The target is a GNAT family N-acetyltransferase.

Target sequence: MNEHWQTSDWDLMDGETLLGRLTGYDVDQPRFLLRFAPTPAWEPIRPLFDAFAALRGPDPEGTAMMRVLRPIRDLGLTLVPAGGGTPLTEYILTIDGDEARLRY

Starting nanobody sequence: QVQLVESGGGVVQPGRSLRLSCAASGFTISTYLGGWYRQAPGKQRELVASIGGHGGLTNYADSVKGRFTISRDNSKNTMYLQMNSLKPEDTAVYYCATLRVTRSGSYEYWGQGTQVTVSS

A model of the two together, with the target as the first chain:
């Protein structure tokens, strides 16, 4: 426990469209733990993230992970800091219901 | 003036098809999340299908998945709901709606509704 890790809040964006808000509440290294509050614009995208969150079992070549991540990457979603600043474009984000995990 | 106008509703027998149209005027429909909602008598309005601007991603209620298809023709500024294998439980007033949600605010427009009745 690195108690000095800072949590952060992010807006999950598709261009100018707000998909939902992420509120940091903890760290489980190397991941940040966040609550996800979706907007209605999230619903068409949710199944892609559900598929990623549901991955199970060994994947030594990363083939299953790449198959579910490619449609998400193709969306070009960005994480914008809630207080302003430079968006993240390279990160790993899982969202399962109202629970999210972020690594960047 | 901003307007959404539904058309294509009617009375049909079970197992038949209908195609609903939602024509937008006063704004460009492709920049908005599109959706079809329905409300049966005595029930809450429920989302039936949605379509996003990015890549045309769609989502469907479990009760209509595999039977209904939402689509959009941006050149006609119109959204559609193709309704196949209709059942009596699909009877409702159907509304189209559009929503744009940004970090600075949201814009929401609704049509007046079109009746779909599925009965013998």
């Amino acid at each position: 426990m690195n108690e000095h890790w800072q949590t952060s809040d992010w807006d999950l964006m598709d261009g100018e469209t707000l998909l939902g808000r992420l509120t940091g509440y903890d760290v489980d290294q190397p991941r940040f733990l966040l609550r996800f509050a979706p907007t209605p614009a999230w619903e068409p995208i949710r199944p892609l993230f559900d598929a990623f969150a549901a991955l199970r079992g060994p994947d030594p070549e990363g083939t299953a992970m790449m198959r579910v991540l490619r449609p998400i990457r193709d969306l070009g979603l960005t994480l914008v800091p809630a207080g302003g600043g430079t968006p993240l474009t390279e990160y790993i984000l899982t969202i399962d219901g109202d629970e999210a995990r972020l690594r960047y | 003036q901003v307007q959404l106008v539904e058309s294509g509703g009617g009375v049909v027998q079970p197992g038949r098809s209908l195609r609903l149209s939602c024509a937008a005027s006063g704004f460009t429909i492709s920049t908005y999340l599109g959706g079809w909602y329905r409300q049966a008598p005595g029930k809450q309005r429920e989302l039936v299908a949605s379509i996003g601007g990015h890549g045309g991603l769609t989502n469907y209620a479990d009760s209509v998945k595999g039977r209904f298809t939402i689509s959009r023709d941006n050149s006609k500024n119109t959204m559609y709901l193709q309704m196949n294998s209709l059942k009596p439980e699909d009877t409702a007033v159907y509304y189209c709606a559009t929503l744009r949600v940004t970090r600075s605010g949201s814009y929401e427009y609704w049509g007046q509704g079109t009746q779909v009745t599925v009965s013998s």

Every structure and binding outcome here is a prediction from a modelled interface, not a measurement.

## Candidate 1: Leu33Arg

Following Leu33Arg in the nanobody's CDR1, the complex was predicted to be less stable. Leu33 had rested against Pro40 and Pro44 in a helical stretch of the target, whereas the arginine variant could not be placed reliably. A long, charged side chain probably suits those nonpolar rings poorly. The starting design remained the current lead.

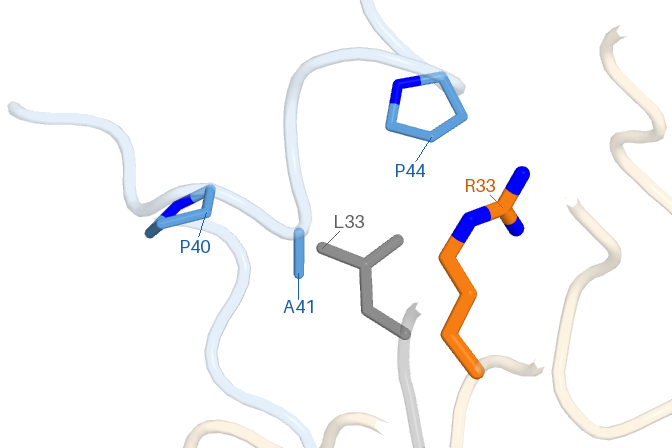
Leu33Arg beside target Pro40, Ala41 and Pro44, with the old side chain in gray, the new one in orange and target residues in blue. Each close-up shows one of several predicted models, with close polar atoms joined by dashes; the discussion ignores those that don't recur across predictions.

## Candidate 2: Leu99His

The Leu99His variant, altered in CDR3, was predicted to bind more strongly and became the current lead. Leucine had touched target Pro40, while histidine had no consistent partner in this model. Next door, however, binder Arg100 gained a hydrogen bond to target Thr17, so the benefit may have come indirectly through the loop.

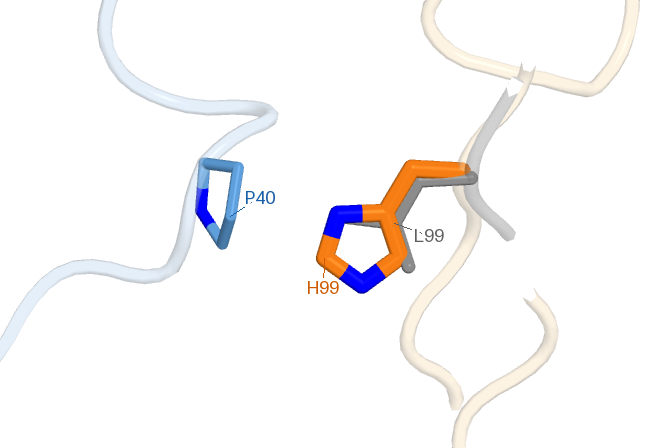
Leu99His shown with target Pro40.

## Candidate 3: His99Asp

The computed effect of His99Asp was strongly unfavorable for binding. Histidine had no firm contact to lose, yet the variant had no dependable binding arrangement. Aspartate's negative charge may be costly near the interface, where leucine and histidine can both sit uncharged.

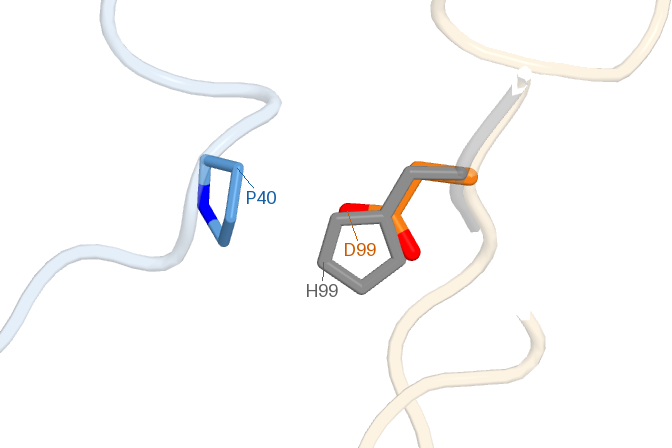
His99Asp near target Pro40, with the variant laid onto the earlier design's pose.

## Candidate 4: Arg100Ser

After Arg100Ser in CDR3, the modelled complex was far less stable. The arginine that had hydrogen-bonded to target Thr17 was gone, and the nanobody's placement became uncertain. Serine may be too short to replace arginine's support of the interface or the loop.

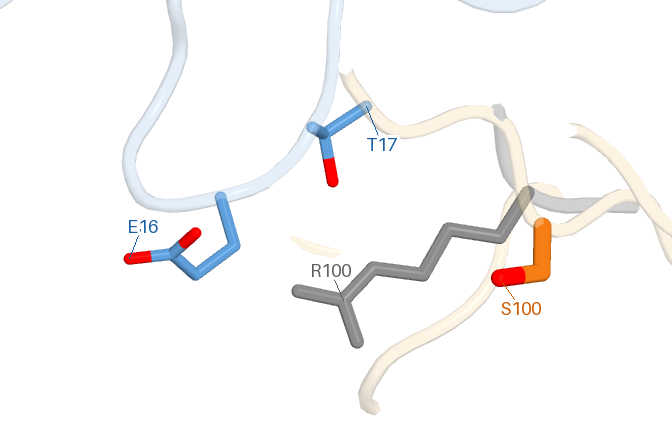
Arg100Ser beside target Glu16 and Thr17.

## Candidate 5: Arg103Ile

The Arg103Ile variant was expected to bind much more weakly. This CDR3 arginine had formed a salt bridge with target Asp11, lain against Met13 and Val80, and hydrogen-bonded to the backbone of Pro81. Isoleucine can supply neither polar interaction, which may explain why no convincing complex emerged.

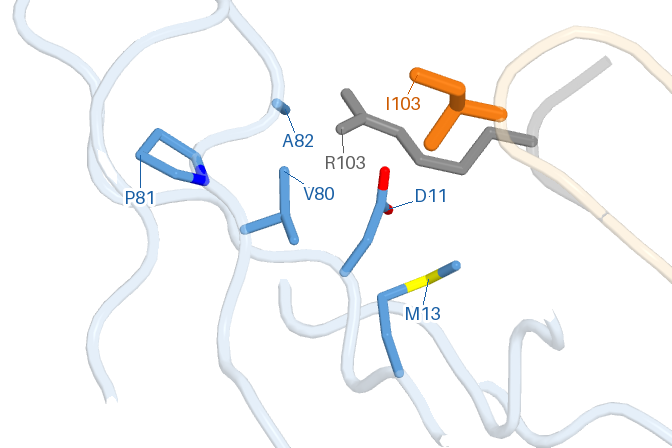
Arg103Ile among target Asp11, Met13, Val80, Pro81 and Ala82.

## Candidate 6: Leu33Val

Leu33Val had a strongly favorable predicted effect on binding and joined His99 in the current lead. Valine kept the contact with target Pro44 and traded Pro40 for Ala41. Elsewhere, the binder's framework Leu47 met target Glu43, binder Ser50 met target Pro44, and binder Asn59 recovered the hydrogen bond to the Glu43 backbone seen in the starting design. The smaller side chain plausibly let the helix settle closer.

Binder Arg100 lost its bond to target Thr17, suggesting that this bond was not essential in itself.

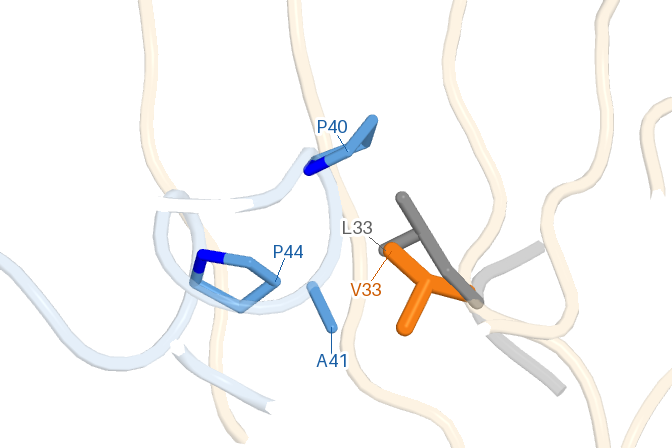
Leu33Val beside target Pro40, Ala41 and Pro44.

## Candidate 7: His54Arg

With His54Arg in CDR2, the complex was predicted to be about equally stable. Histidine had hydrogen-bonded to target Asp14 and nestled against both it and Leu75. Arginine made a salt bridge to Asp14 instead, perhaps just offsetting the lost contacts. His54 stayed.

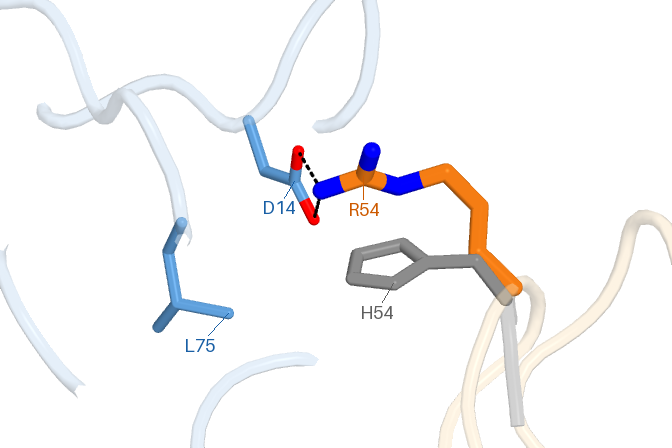
His54Arg with target Asp14 and Leu75.

## Candidate 8: Val33Tyr

All told, the Val33Tyr variant was predicted to bind more weakly. Tyrosine touched target Ala41 and Pro44, as valine had, and reached Pro40 too. The extra contact did not pay, possibly because a bulky ring holds the helix away from the rest of the nanobody.

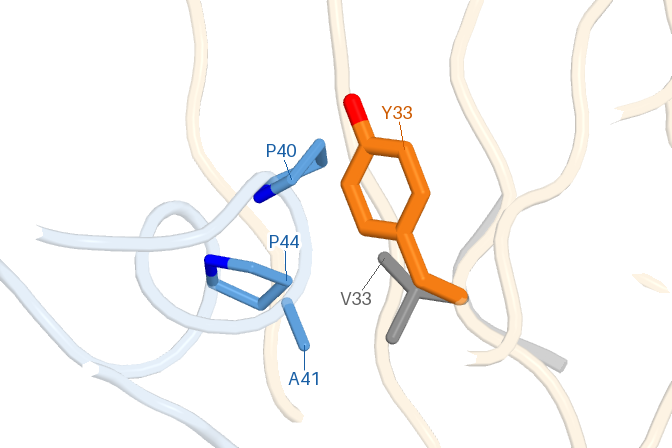
Val33Tyr next to target Pro40, Ala41 and Pro44.

## Candidate 9: Asn59Ser

Asn59Ser in CDR2 was roughly neutral for computed binding and was not kept. Serine preserved the hydrogen bond to the target's Glu43 backbone and the contact with Pro47, giving up only the packing against Glu43. Either small polar side chain seemed adequate.

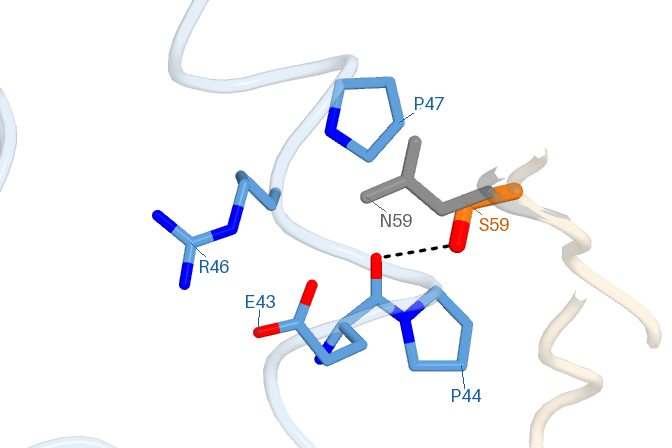
Asn59Ser with target Glu43, Pro44, Arg46 and Pro47.

## Candidate 10: Arg103Met

Following Arg103Met, the modelled complex was less stable. Methionine still lay against target Asp11 and Met13, but the salt bridge, the Pro81 backbone bond and the Val80 contact disappeared. Binder Leu57 also lost touch with target Leu75. As with isoleucine, a nonpolar chain apparently could not replace arginine's charged tip.

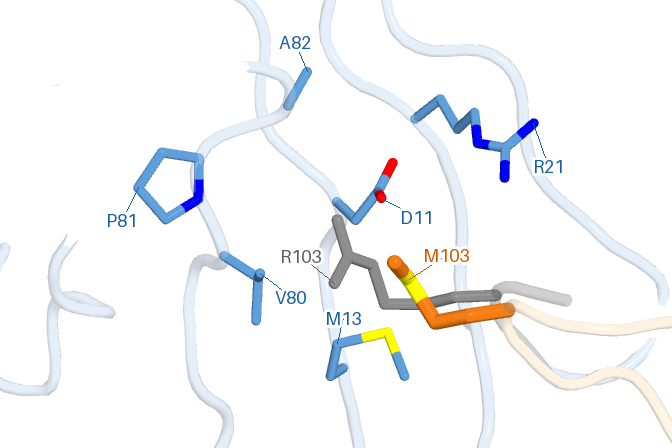
Arg103Met among target Asp11, Met13, Arg21, Val80, Pro81 and Ala82.

## Candidate 11: Thr102Arg

The Thr102Arg variant was expected to bind much like the current lead, so Thr102 stayed in CDR3. Threonine had only grazed target Glu16 and Leu18, whereas arginine leaned on Glu16 and formed a salt bridge with it. Charge pairs on a surface loop often gain little over contact with water, which may have applied here.

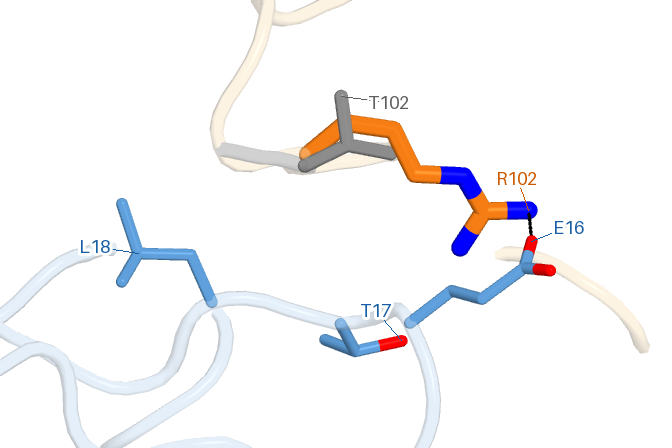
Thr102Arg beside target Glu16, Thr17 and Leu18.

## Candidate 12: Gly105Ser

The predicted effect of Gly105Ser in CDR3 was favorable for binding, and it was carried forward with Val33 and His99. Neither glycine nor serine consistently touched the target, so the contacts do not explain the gain. Serine might restrain a flexible loop.

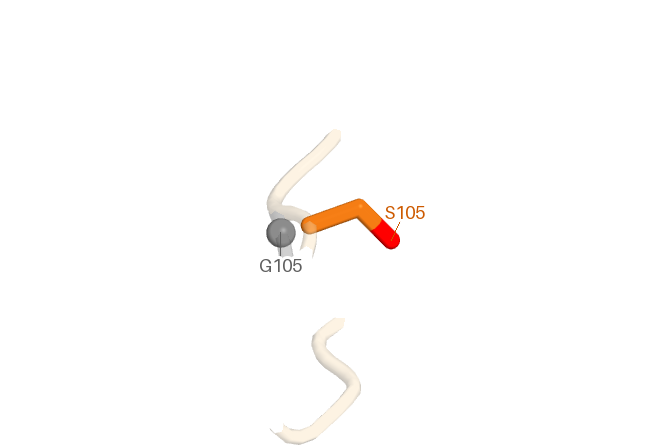
Gly105Ser, with no target residue near enough to draw.

## Candidate 13: Ser50Val

After Ser50Val in CDR2, the complex's computed stability was about the same, and serine was retained. Valine kept the contact with target Pro44 and added Glu43, while binder Asn59 stopped packing against that glutamate. The two changes may have cancelled out.

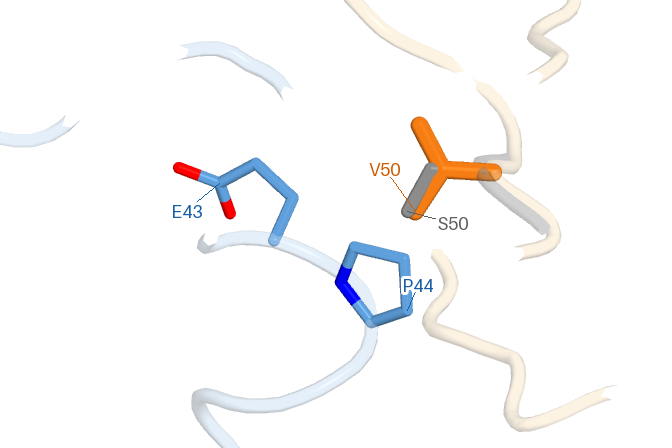
Ser50Val beside target Glu43 and Pro44.

## Candidate 14: Gly53Ala

The Gly53Ala variant was predicted to bind about as well as the current lead and was set aside. Neither residue at this CDR2 position engaged the target steadily, but neighboring His54 lost its hydrogen bond to target Asp14 and its packing against Asp14 and Leu75. That hints that these contacts contributed only modestly.

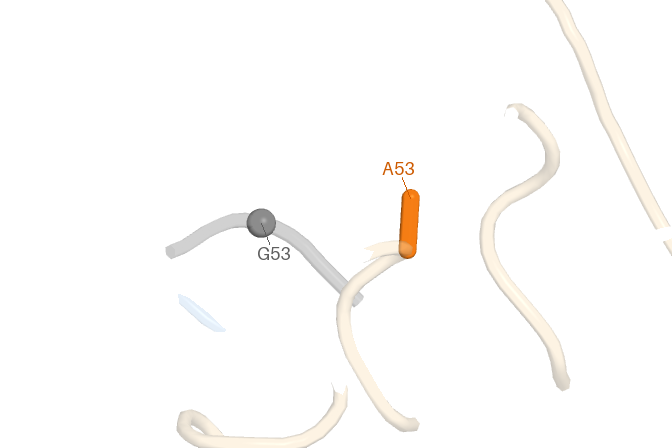
Gly53Ala, with the old binder laid onto the new pose and no target residue close enough to show.

## Candidate 15: Thr58Ile

Thr58Ile in CDR2 was essentially neutral for modelled binding and was not adopted. Both side chains merely brushed target Pro44 and Pro47, probably too lightly for the added hydrophobicity to matter.

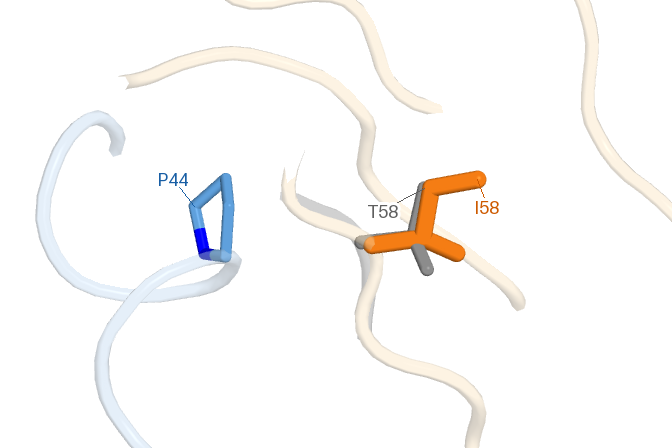
Thr58Ile near target Pro44.

## Candidate 16: Ser50Arg

Following Ser50Arg, the complex was predicted to be far less stable. Serine had touched only target Pro44; arginine also reached Pro40 and Glu43, and binder Asn59 gained a hydrogen bond to Glu43. But binder Val33, Leu47 and Asn59 lost their packing against target Pro44, Glu43 and Pro47, respectively. The long side chain seems to have disturbed the fit along the helix.

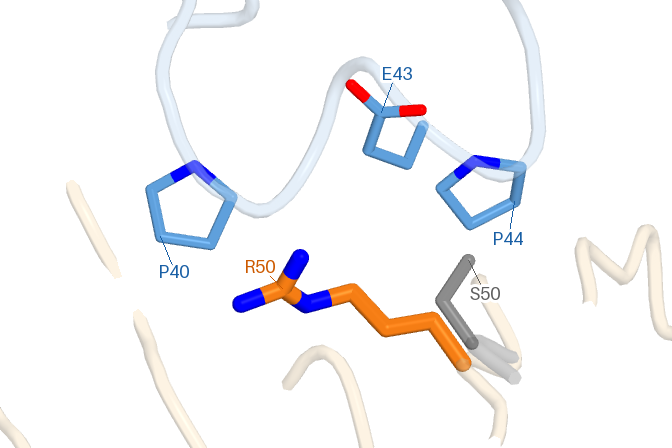
Ser50Arg with target Pro40, Glu43 and Pro44.

## Candidate 17: Ser50Tyr

The Ser50Tyr variant was expected to bind more weakly, leaving the current lead unchanged. Tyrosine added target Pro40 and Glu43 to serine's Pro44 contact, so lost contacts do not account for the result. Since valine was tolerated and arginine was not, bulk is a likely cause.

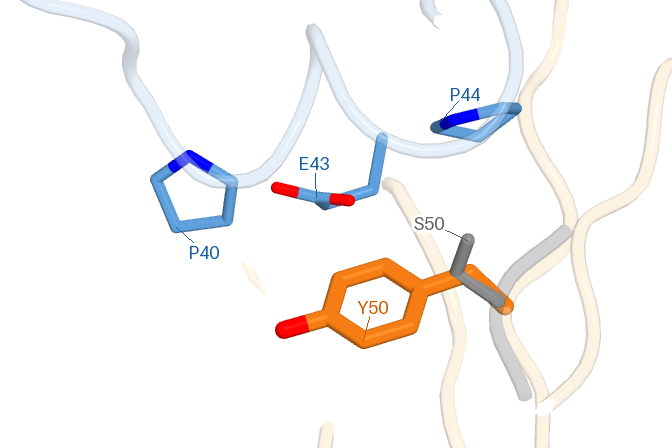
Ser50Tyr beside target Pro40, Glu43 and Pro44.

## What this target wants from a binder

The best design combined Leu33Val, Leu99His and Gly105Ser. Its predicted binding was far better than the starting nanobody's, and its interface was modelled with confidence.

Final sequence: QVQLVESGGGVVQPGRSLRLSCAASGFTISTYVGGWYRQAPGKQRELVASIGGHGGLTNYADSVKGRFTISRDNSKNTMYLQMNSLKPEDTAVYYCATHRVTRSSSYEYWGQGTQVTVSS

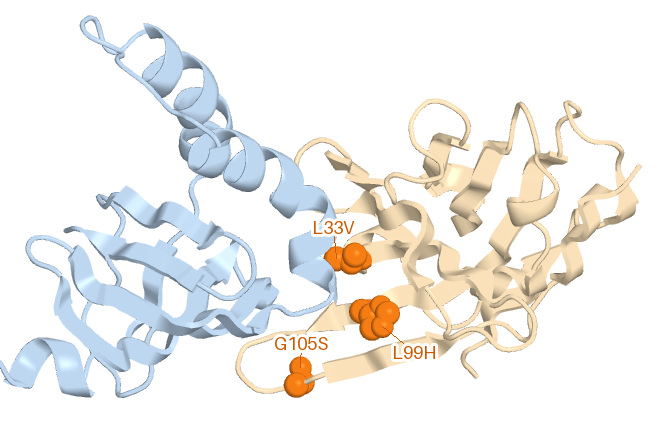
The final complex, with the target in pale blue, the binder in pale orange and side chains that differ from the start as orange spheres.

Against the target's helical stretch from Pro40 to Pro47, the predictions favor compact side chains: valine at binder position 33, serine or valine at 50, and asparagine or serine at 59 to bond with the Glu43 backbone. Binder Leu47 and Leu57 add nonpolar packing, and His99 rests against target Pro40 in the final model.

On the target's strands, they favor arginine at binder position 103, which pairs with Asp11, bonds to the Pro81 backbone and covers Met13 and Val80. Binder Val101, never varied, adds a backbone hydrogen bond to target Leu18 and contacts Leu18 and Thr39. Histidine or arginine at binder position 54 can serve target Asp14. Arg100 and Ser105 are also preferred in CDR3, although neither makes a firm target contact in the final model.

The predictions argue against arginine or tyrosine at binder positions 33 and 50, aspartate at 99, serine at 100 and nonpolar replacements at 103. Overall, they favor a snug fit along the helix over extra contacts made by larger side chains.